# Substitutions in a nanobody modeled against a bacterial glutaredoxin

A tryptophan directly before the Cys-Pro-Tyr-Cys active-site motif is the most distinctive residue of the site examined here on a bacterial glutaredoxin. The binder is a nanobody (VHH). All structures and effects on binding are computed, and none has been tested by experiment.

Target sequence: MPPVVIYTTAWCPYCIRAKQLLQRKGVDFQEIACDGKPELRAELARKAGSTTVPQIWIGETHVGGCDDLHALERAGKLDALLSA

Starting nanobody: QVQLVESGGGLVQAGGSLRLSCAVSGRTFSDLDHGWFRQAPGKEREFVAGIFARLGMSYVADSAKGRFTISRDNAKNSVYLQMDSLKPEDTALYYCAAQEAPPEEYYDSFDDIKYWGQGTQVTVSS

Structure prediction before any mutation:
């Protein structure tokens, strides 16, 4: 199973929804908390093209945010990506 | 400027109920996201439930799903946490929190949560 990384803040409804979906899939994801860490926001700007959260990677694939993760699930593509 | 004052905590036996209240001072109440967090001794603060203004929806943490309900009353500028079927592991200091609601697509594009209450203690005995 590829590594799953999610960038979050403590108070973020989309982060909560994204984590809940990953948890339902049984994923042991790594959470990177960005609260009070402007260097991580700059890192997100460089890696994701956005400073918003959540930002999700599955292996080398930048999934995007909560809506992007749920779109993969609706399309039936999330399980295959998690199994690669 | 926003101020948050929690009330309604106390001692309750397992299986019991409590309703926490958070009085919000300010005329920006309807533009704020509201939530409840809790912190048990020796543990990190954790999210319990939130109402998010721009999304028109609420969320409850998995540990409290089906037992806790968050609501708000715009006429009273108040946010509530109804806690049912309480368990000893729910024992914690409960904090009301608020943030200015960002544009929907860029939720939490702002810095840290700006407004916290002082907390109200909930103790659940077995």

Numbering is sequential along each chain and follows no antibody scheme. In the starting model, nanobody D33, F37, F52, A97, Q99 and I113 surround that tryptophan, target W11, while CDR2 and CDR3 cover the nearby P13 and Y14. All substitutions are in the nanobody. Each variant is built from and compared with the current lead, initially the starting design.

## A53R+Y106T

A53 in CDR2 has no consistent target contact, and Y106 in CDR3 rests against target T52. The pair has no appreciable effect on predicted binding and is not kept. Neither new residue holds a contact, which suggests that the T52 interaction contributes little at this stage.

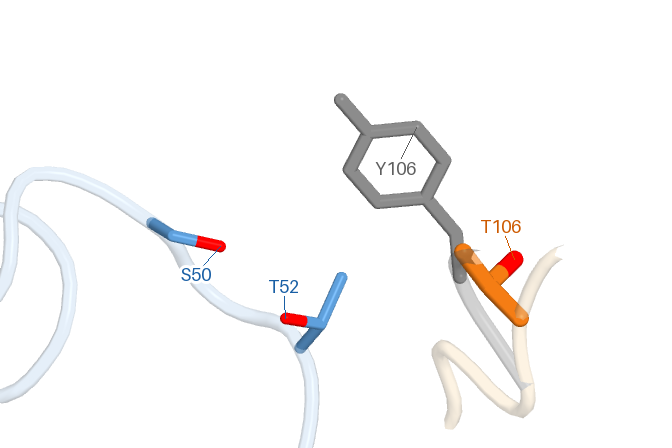
Y106T near target S50 and T52, with the old side chain gray, the new one orange and target residues blue. These views use one predicted model apiece and draw its polar contacts as dashes; the description keeps to bonds found in a majority of the models.

## G35S+I113L

G35 in CDR1 grazes target W11, and I113 in CDR3 lies against it. Once both are replaced, the nanobody becomes a weaker predicted binder, and the lead stands. The variant cannot be placed reliably on the target, so contacts offer no explanation.

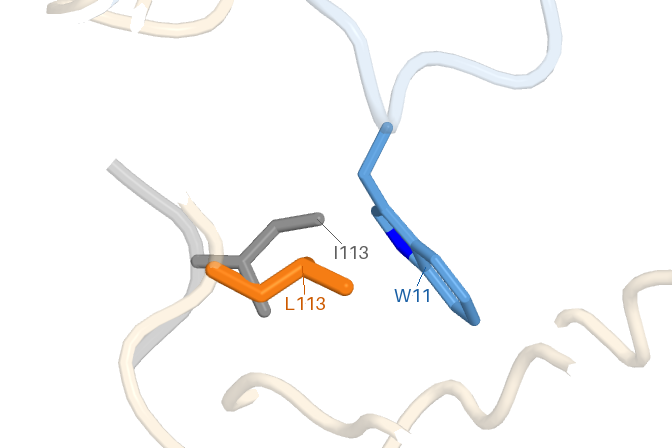
I113L beside target W11, with the variant superimposed on the earlier pose.

## L55V+Y59K

In CDR2, L55 contacts target P13 and Y14, and Y59 contacts target I16. For modeled binding, the pair is about neutral and is not adopted. The nanobody repositions, with V55 also reaching target R17 and CDR3 adding contacts to target W11 and Y14. K59 still meets I16 but approaches the positive target K19, and repulsion may offset those gains.

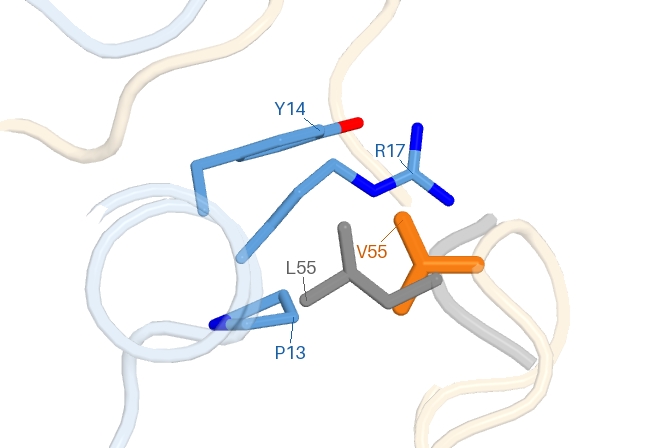
L55V with target P13, Y14 and R17, the old binder superimposed on the new pose.

## Y59F+D108S

Y59 lies against target I16, while D108 in CDR3 only brushes target R41 and V53. The substitutions leave predicted binding essentially unchanged and are dropped. F59 preserves the I16 contact, and S108 lightly touches target T52. The tyrosine hydroxyl appears dispensable in the starting arrangement.

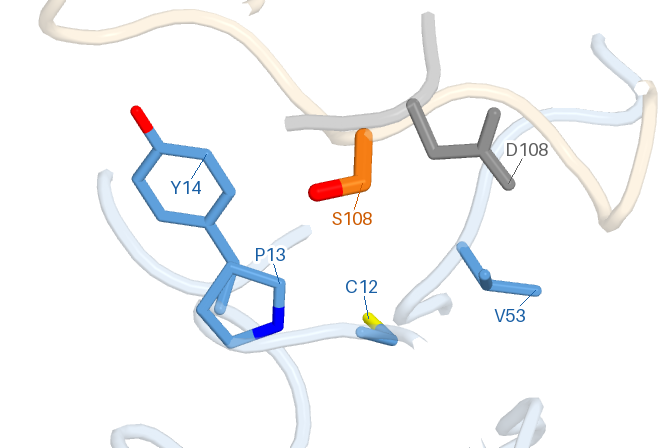
D108S near target C12, P13, Y14 and V53, the old binder superimposed on the new pose.

## L55M+I113W

L55 covers target P13 and Y14, and I113 adjoins target W11. With these substitutions, the nanobody is expected to bind more weakly, so the lead is retained. No dependable pose emerges. A second indole may crowd W11, but the structure cannot confirm this.

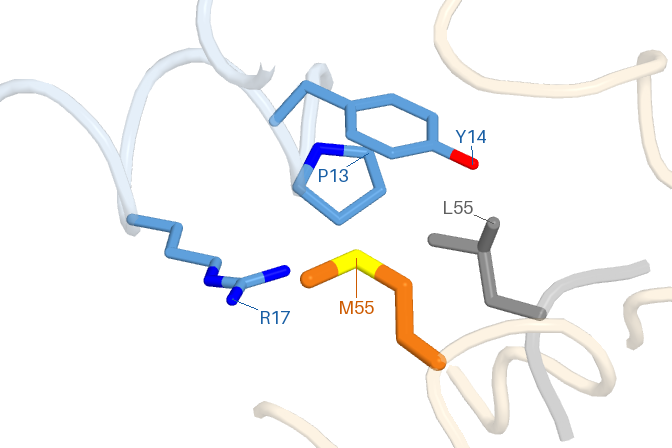
L55M near target P13, Y14 and R17.

## G35F+D112L

Nanobody G35 has marginal contact with target W11. D112 in CDR3 hydrogen-bonds to the backbone of target G36 but sits near the similarly charged target D35. The pair is computed to be roughly neutral and is not kept. The variant's placement is uncertain, so this is weak evidence that either substitution is tolerated.

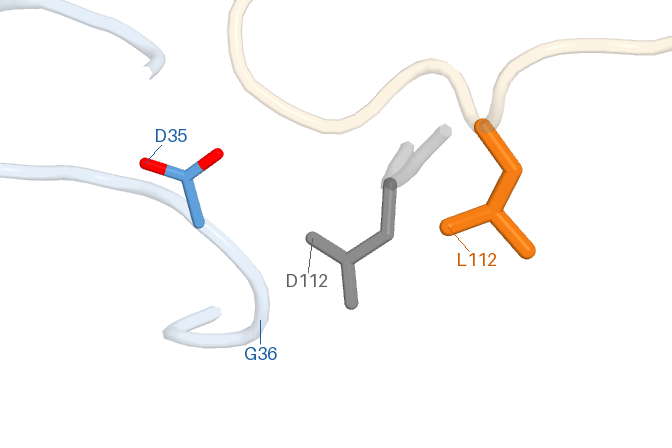
D112L near target D35 and G36.

## E104I+I113R

In CDR3, the E104 backbone hydrogen-bonds to target Y14, and I113 contacts target W11. The pair has little effect on predicted binding, and the lead stays. The bound arrangement is again unresolved, so the result does not show that arginine suits the surface of W11.

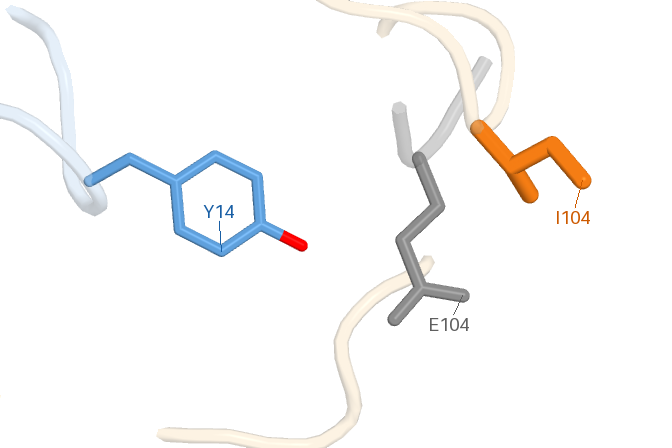
E104I beside target Y14, with the variant superimposed on the earlier pose.

## F52D+Y107E

F52 in CDR2 spans target W11, P13 and I16, and Y107 in CDR3 lies against target P13 and Y14. Once both become acidic, the nanobody is a weaker binder in the prediction, and the variant is discarded. It has no reliable pose. Carboxylates are costly to bury and are plausibly poor replacements for rings on this largely nonpolar patch.

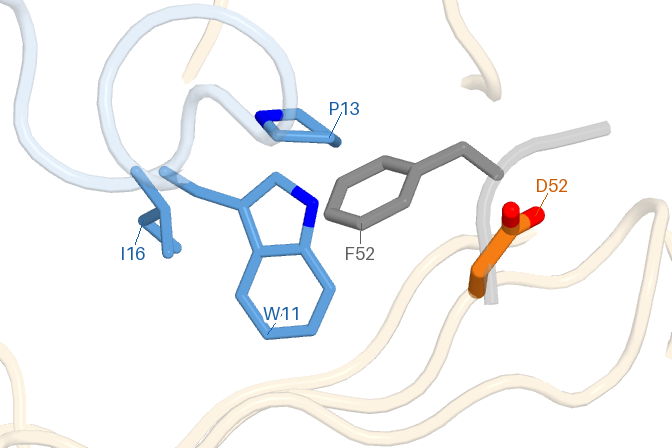
F52D near target W11, P13 and I16.

## L55Y+F110W

L55 contacts target P13 and Y14, whereas F110 in CDR3 only skims target R41. For predicted binding, the combination is about neutral and is not carried forward.

W110 settles among target C34, L40, R41, L44, T51 and V53 and hydrogen-bonds to the T51 backbone. Y55 exchanges target P13 for R17, nanobody M57 reaches both, and nanobody R54 hydrogen-bonds to target Y14. The contacts do not explain why this broader interface brings no advantage.

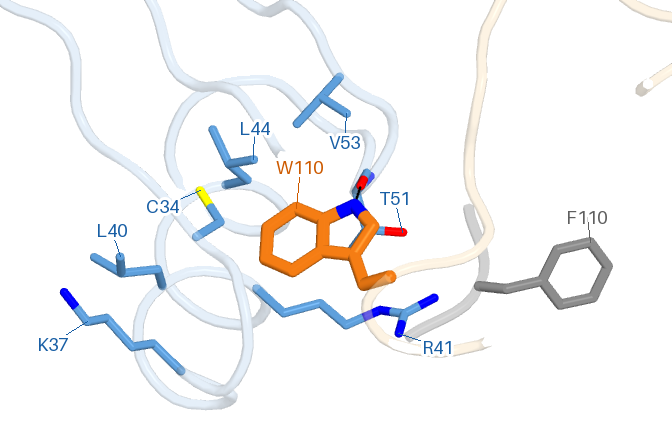
F110W among target C34, K37, L40, R41, L44, T51 and V53.

## D108I+F110Q

Both CDR3 residues are peripheral, with D108 brushing target R41 and V53, and F110 brushing R41. The pair greatly improves predicted binding, and this variant becomes the current lead.

The new side chains make only light contact, I108 with target T9 and W11, and Q110 with target D35. However, the nanobody settles differently: its M57 now meets target P13 and R17, and its Y59 hydrogen-bonds to the target backbone at A10. The gain probably comes from this reseating, although the shares of the two substitutions cannot be separated.

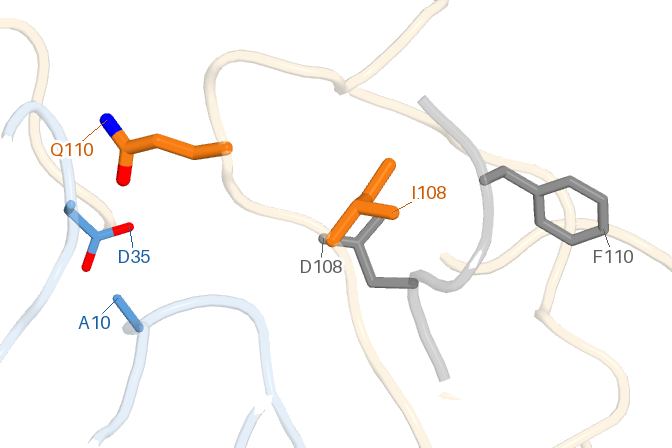
D108I+F110Q near target A10 and D35, the old binder superimposed on the new pose.

## M57L+Y107N

In the current lead, M57 in CDR2 lies across target P13, I16 and R17, while Y107 just reaches target V53. Once both are replaced, the nanobody becomes a weaker predicted binder, and the lead is unchanged.

L57 keeps I16 and R17 but loses P13, and N107 grazes target T9, T52 and V53. Nanobody Y59 loses its P13 contact and its hydrogen bonds to the backbone of target A10 and C12. Loosening of this CDR2 anchor may account for the decline.

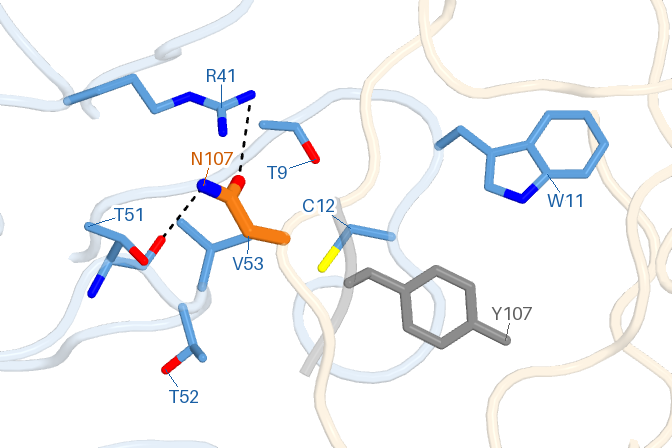
Y107N near target T9, W11, C12, R41, T51, T52 and V53.

## Y107I+S109D

Y107 lightly touches target V53, and S109 in CDR3 skims target T9, D35 and R41. For modeled binding, the pair is strongly detrimental and is rejected.

D109 forms a salt bridge with R41, while I107 makes only slight contact with T9 and V53. Meanwhile, nanobody M57 leaves target I16 and R17, and Y59 loses its bond to target A10. The new charge pair apparently cannot compensate for the disturbance of CDR2.

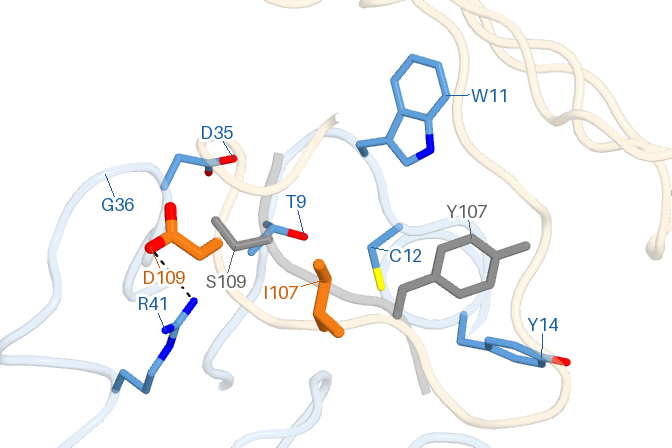
Y107I+S109D near target T9, W11, C12, Y14, D35, G36 and R41.

## Y106Q+Q110E

Y106 brushes target T52 and V53, and Q110 brushes target D35. The substitutions sharply weaken predicted binding and are not kept.

Neither new residue maintains a contact, and nanobody Y59 loses its hold on target A10, C12 and P13. E110 may be repelled by D35, or the loop may need the tyrosine in this pose, although that residue seemed expendable in the starting design.

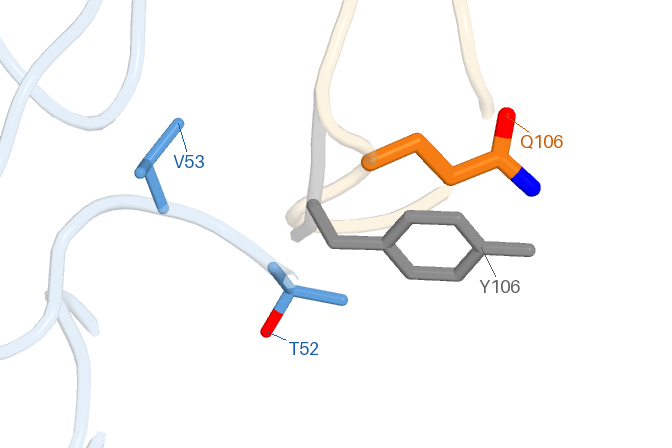
Y106Q near target T52 and V53.

## E104L+E105W

E104 grazes target Y14. Its CDR3 neighbor E105 lies against target Y14, C66 and D67 and hydrogen-bonds to the backbone of the latter two, despite the negative charge of D67. With both replaced, the nanobody is expected to be a far weaker binder, and the lead stands.

L104 has no lasting contact, and W105 only skims target T52 and V53. Nanobody D111 gains a bond to the target G36 backbone, while M57 loses target I16. Backbone NH groups at the start of a helix are good partners for a carboxylate, so removing E105 is a likely cause.

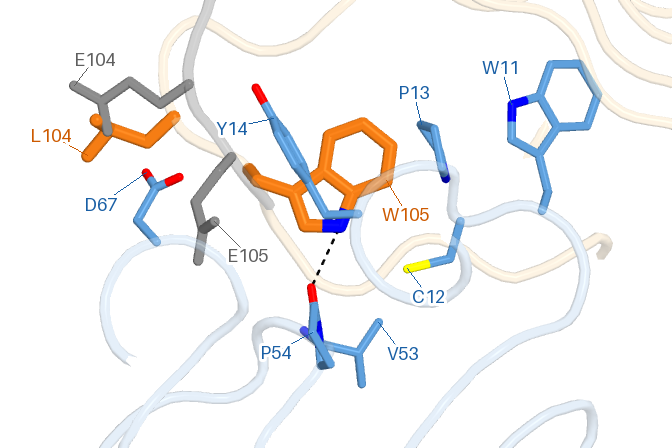
E104L+E105W near target W11, C12, P13, Y14, V53, P54 and D67.

## R54T+E104G

R54 in CDR2 has no persistent target contact, and E104 only brushes target Y14. For predicted binding, the pair is highly beneficial, and the variant becomes the current lead, retaining D108I+F110Q.

T54 fits against target P13 and Y14, while G104 remains marginal. Nanobody Y106 gains a main-chain hydrogen bond with target V53, and Y107 reaches target L44, though M57 gives up target R17. The compact threonine may suit the two rings, and glycine may let CDR3 bend into place, but neither is tested alone.

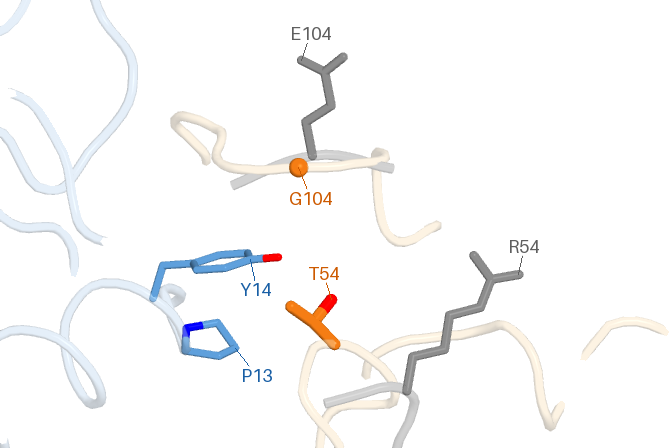
R54T+E104G beside target P13 and Y14, the old binder superimposed on the new pose.

## H34R+T54W

H34 in CDR1 lightly touches target W11, and T54 rests against target P13 and Y14. The pair greatly weakens modeled binding and is discarded.

R34 remains marginal, and W54 merely grazes Y14. Nanobody F52 gains target I16 and the Q110 backbone bonds to target D35, but M57 loses P13 and Y59 loses its bonds to target A10 and C12. Like the earlier arginine, tryptophan may be too large to nestle where threonine does.

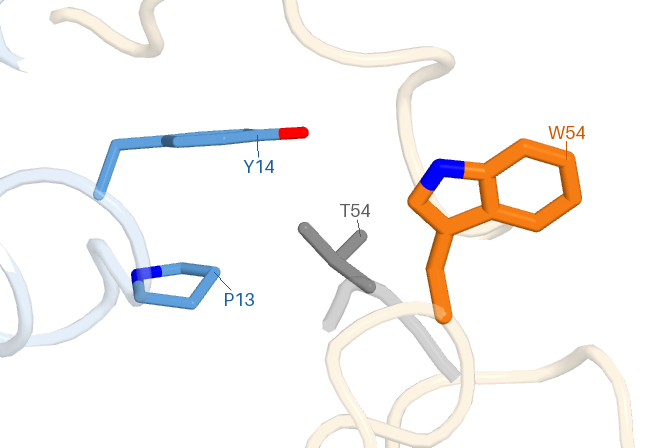
T54W beside target P13 and Y14.

## E105G+Y107R

E105 contacts target Y14, G65 and C66 and bonds to the C66 and D67 backbone. Y107 now occupies a pocket formed by target T9, C34, R41, L44, T51 and V53. Once both are replaced, the nanobody becomes a much weaker predicted binder, and the lead is retained.

In an altered pose, R107 forms a salt bridge with target D68, and G105 makes a backbone bond to Y14. Nanobody F52 gains target I16, but F47, T54 and L55 lose target W11, P13 and R17, respectively. Giving up both CDR3 anchors probably outweighs the new interactions.

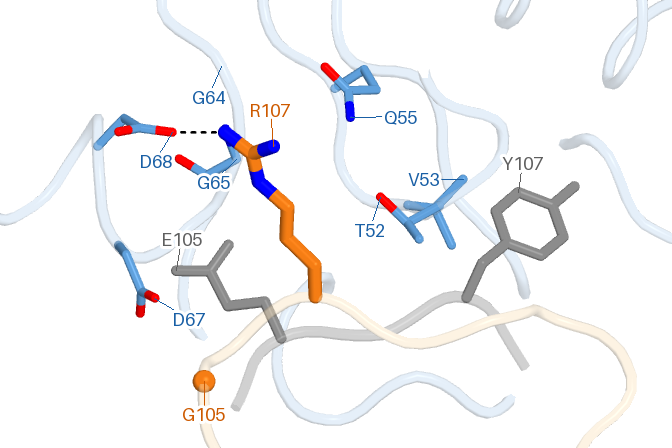
E105G+Y107R near target T52, V53, Q55, G64, G65, D67 and D68, the old binder superimposed on the new pose.

## Y107A+I113L

Y107 fills the pocket between target T9, L44 and V53, and I113 adjoins target W11. For computed binding, the pair is strongly detrimental and is not adopted.

L113 preserves the W11 contact, whereas A107 touches only target C12, and nanobody Y59 loses its bonds to target A10 and C12. The vacated pocket is the more likely cause, although the earlier variant containing I113L is also predicted to be weaker.

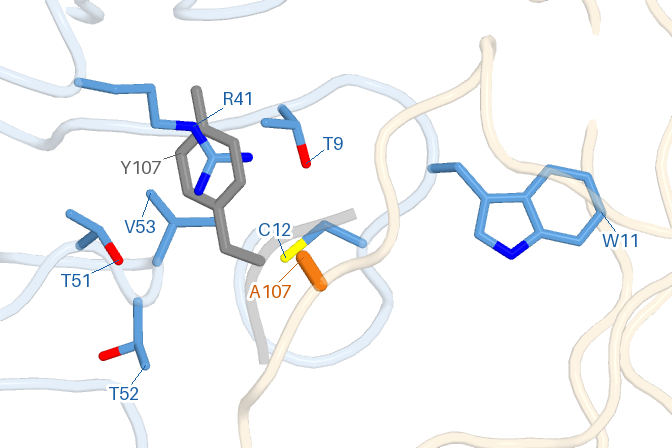
Y107A near target T9, W11, C12, R41, T51, T52 and V53.

## H34F+E105V

H34 skims target W11, and E105 bonds to the backbone of target C66 and D67. The pair severely weakens predicted binding and is rejected. The variant cannot be positioned with confidence. Valine has no side-chain hydrogen-bond acceptor, which fits the other losses on replacing E105, but H34F may also contribute.

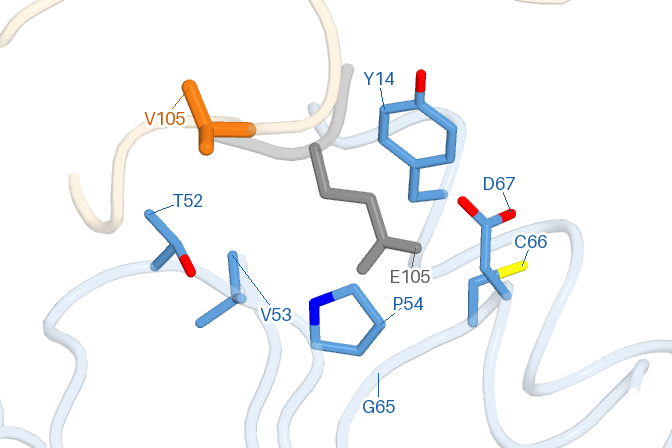
E105V near target Y14, T52, V53, P54, G65, C66 and D67.

## Final design and interface requirements

The best design carries R54T+E104G+D108I+F110Q. It is predicted to bind far better than the starting nanobody, and its interface is modeled with confidence.

Final nanobody: QVQLVESGGGLVQAGGSLRLSCAVSGRTFSDLDHGWFRQAPGKEREFVAGIFATLGMSYVADSAKGRFTISRDNAKNSVYLQMDSLKPEDTALYYCAAQEAPPGEYYISQDDIKYWGQGTQVTVSS

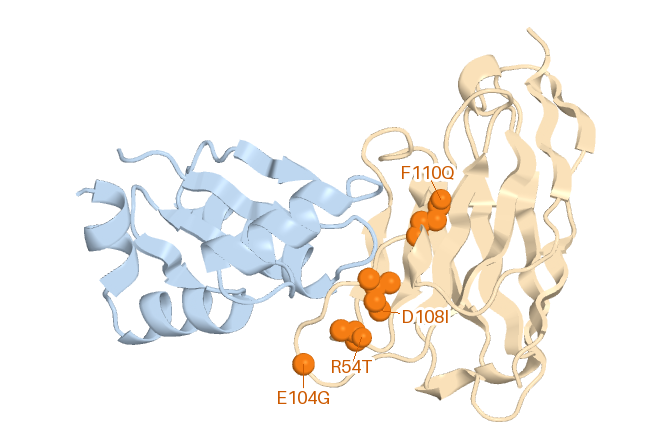
The final complex, with the target pale blue, the nanobody pale orange and side chains that differ from the start as orange spheres.

The predictions favor a largely nonpolar enclosure for target W11, supplied by nanobody F37, F47, F52, A97, I108 and I113 together with the polar D33 and Q99. Over target P13, Y14 and I16, they favor a compact residue at nanobody position 54 and hydrophobic side chains at 52, 55 and 57. Tyrosine at 59 adds hydrogen bonds to the backbone of target A10 and C12, and these are lost in several variants predicted to be weaker.

In CDR3, the models favor glycine at 104, glutamate at 105 facing the target C66 and D67 backbone, and tyrosine at 107 in the pocket by target L44 and V53. Main-chain bonds from Y106 to target V53 and from I108 to target T9 support the loop, and D112 pairs with target R41. Position 110 carries a neutral glutamine.

The predictions argue against bulk at nanobody position 54, acidic residues at 52, 109 or 110, and replacing E105 or Y107. Because substitutions are made in pairs, each of these assignments is an inference. An added salt bridge is not expected to help when it comes at the cost of the established anchors.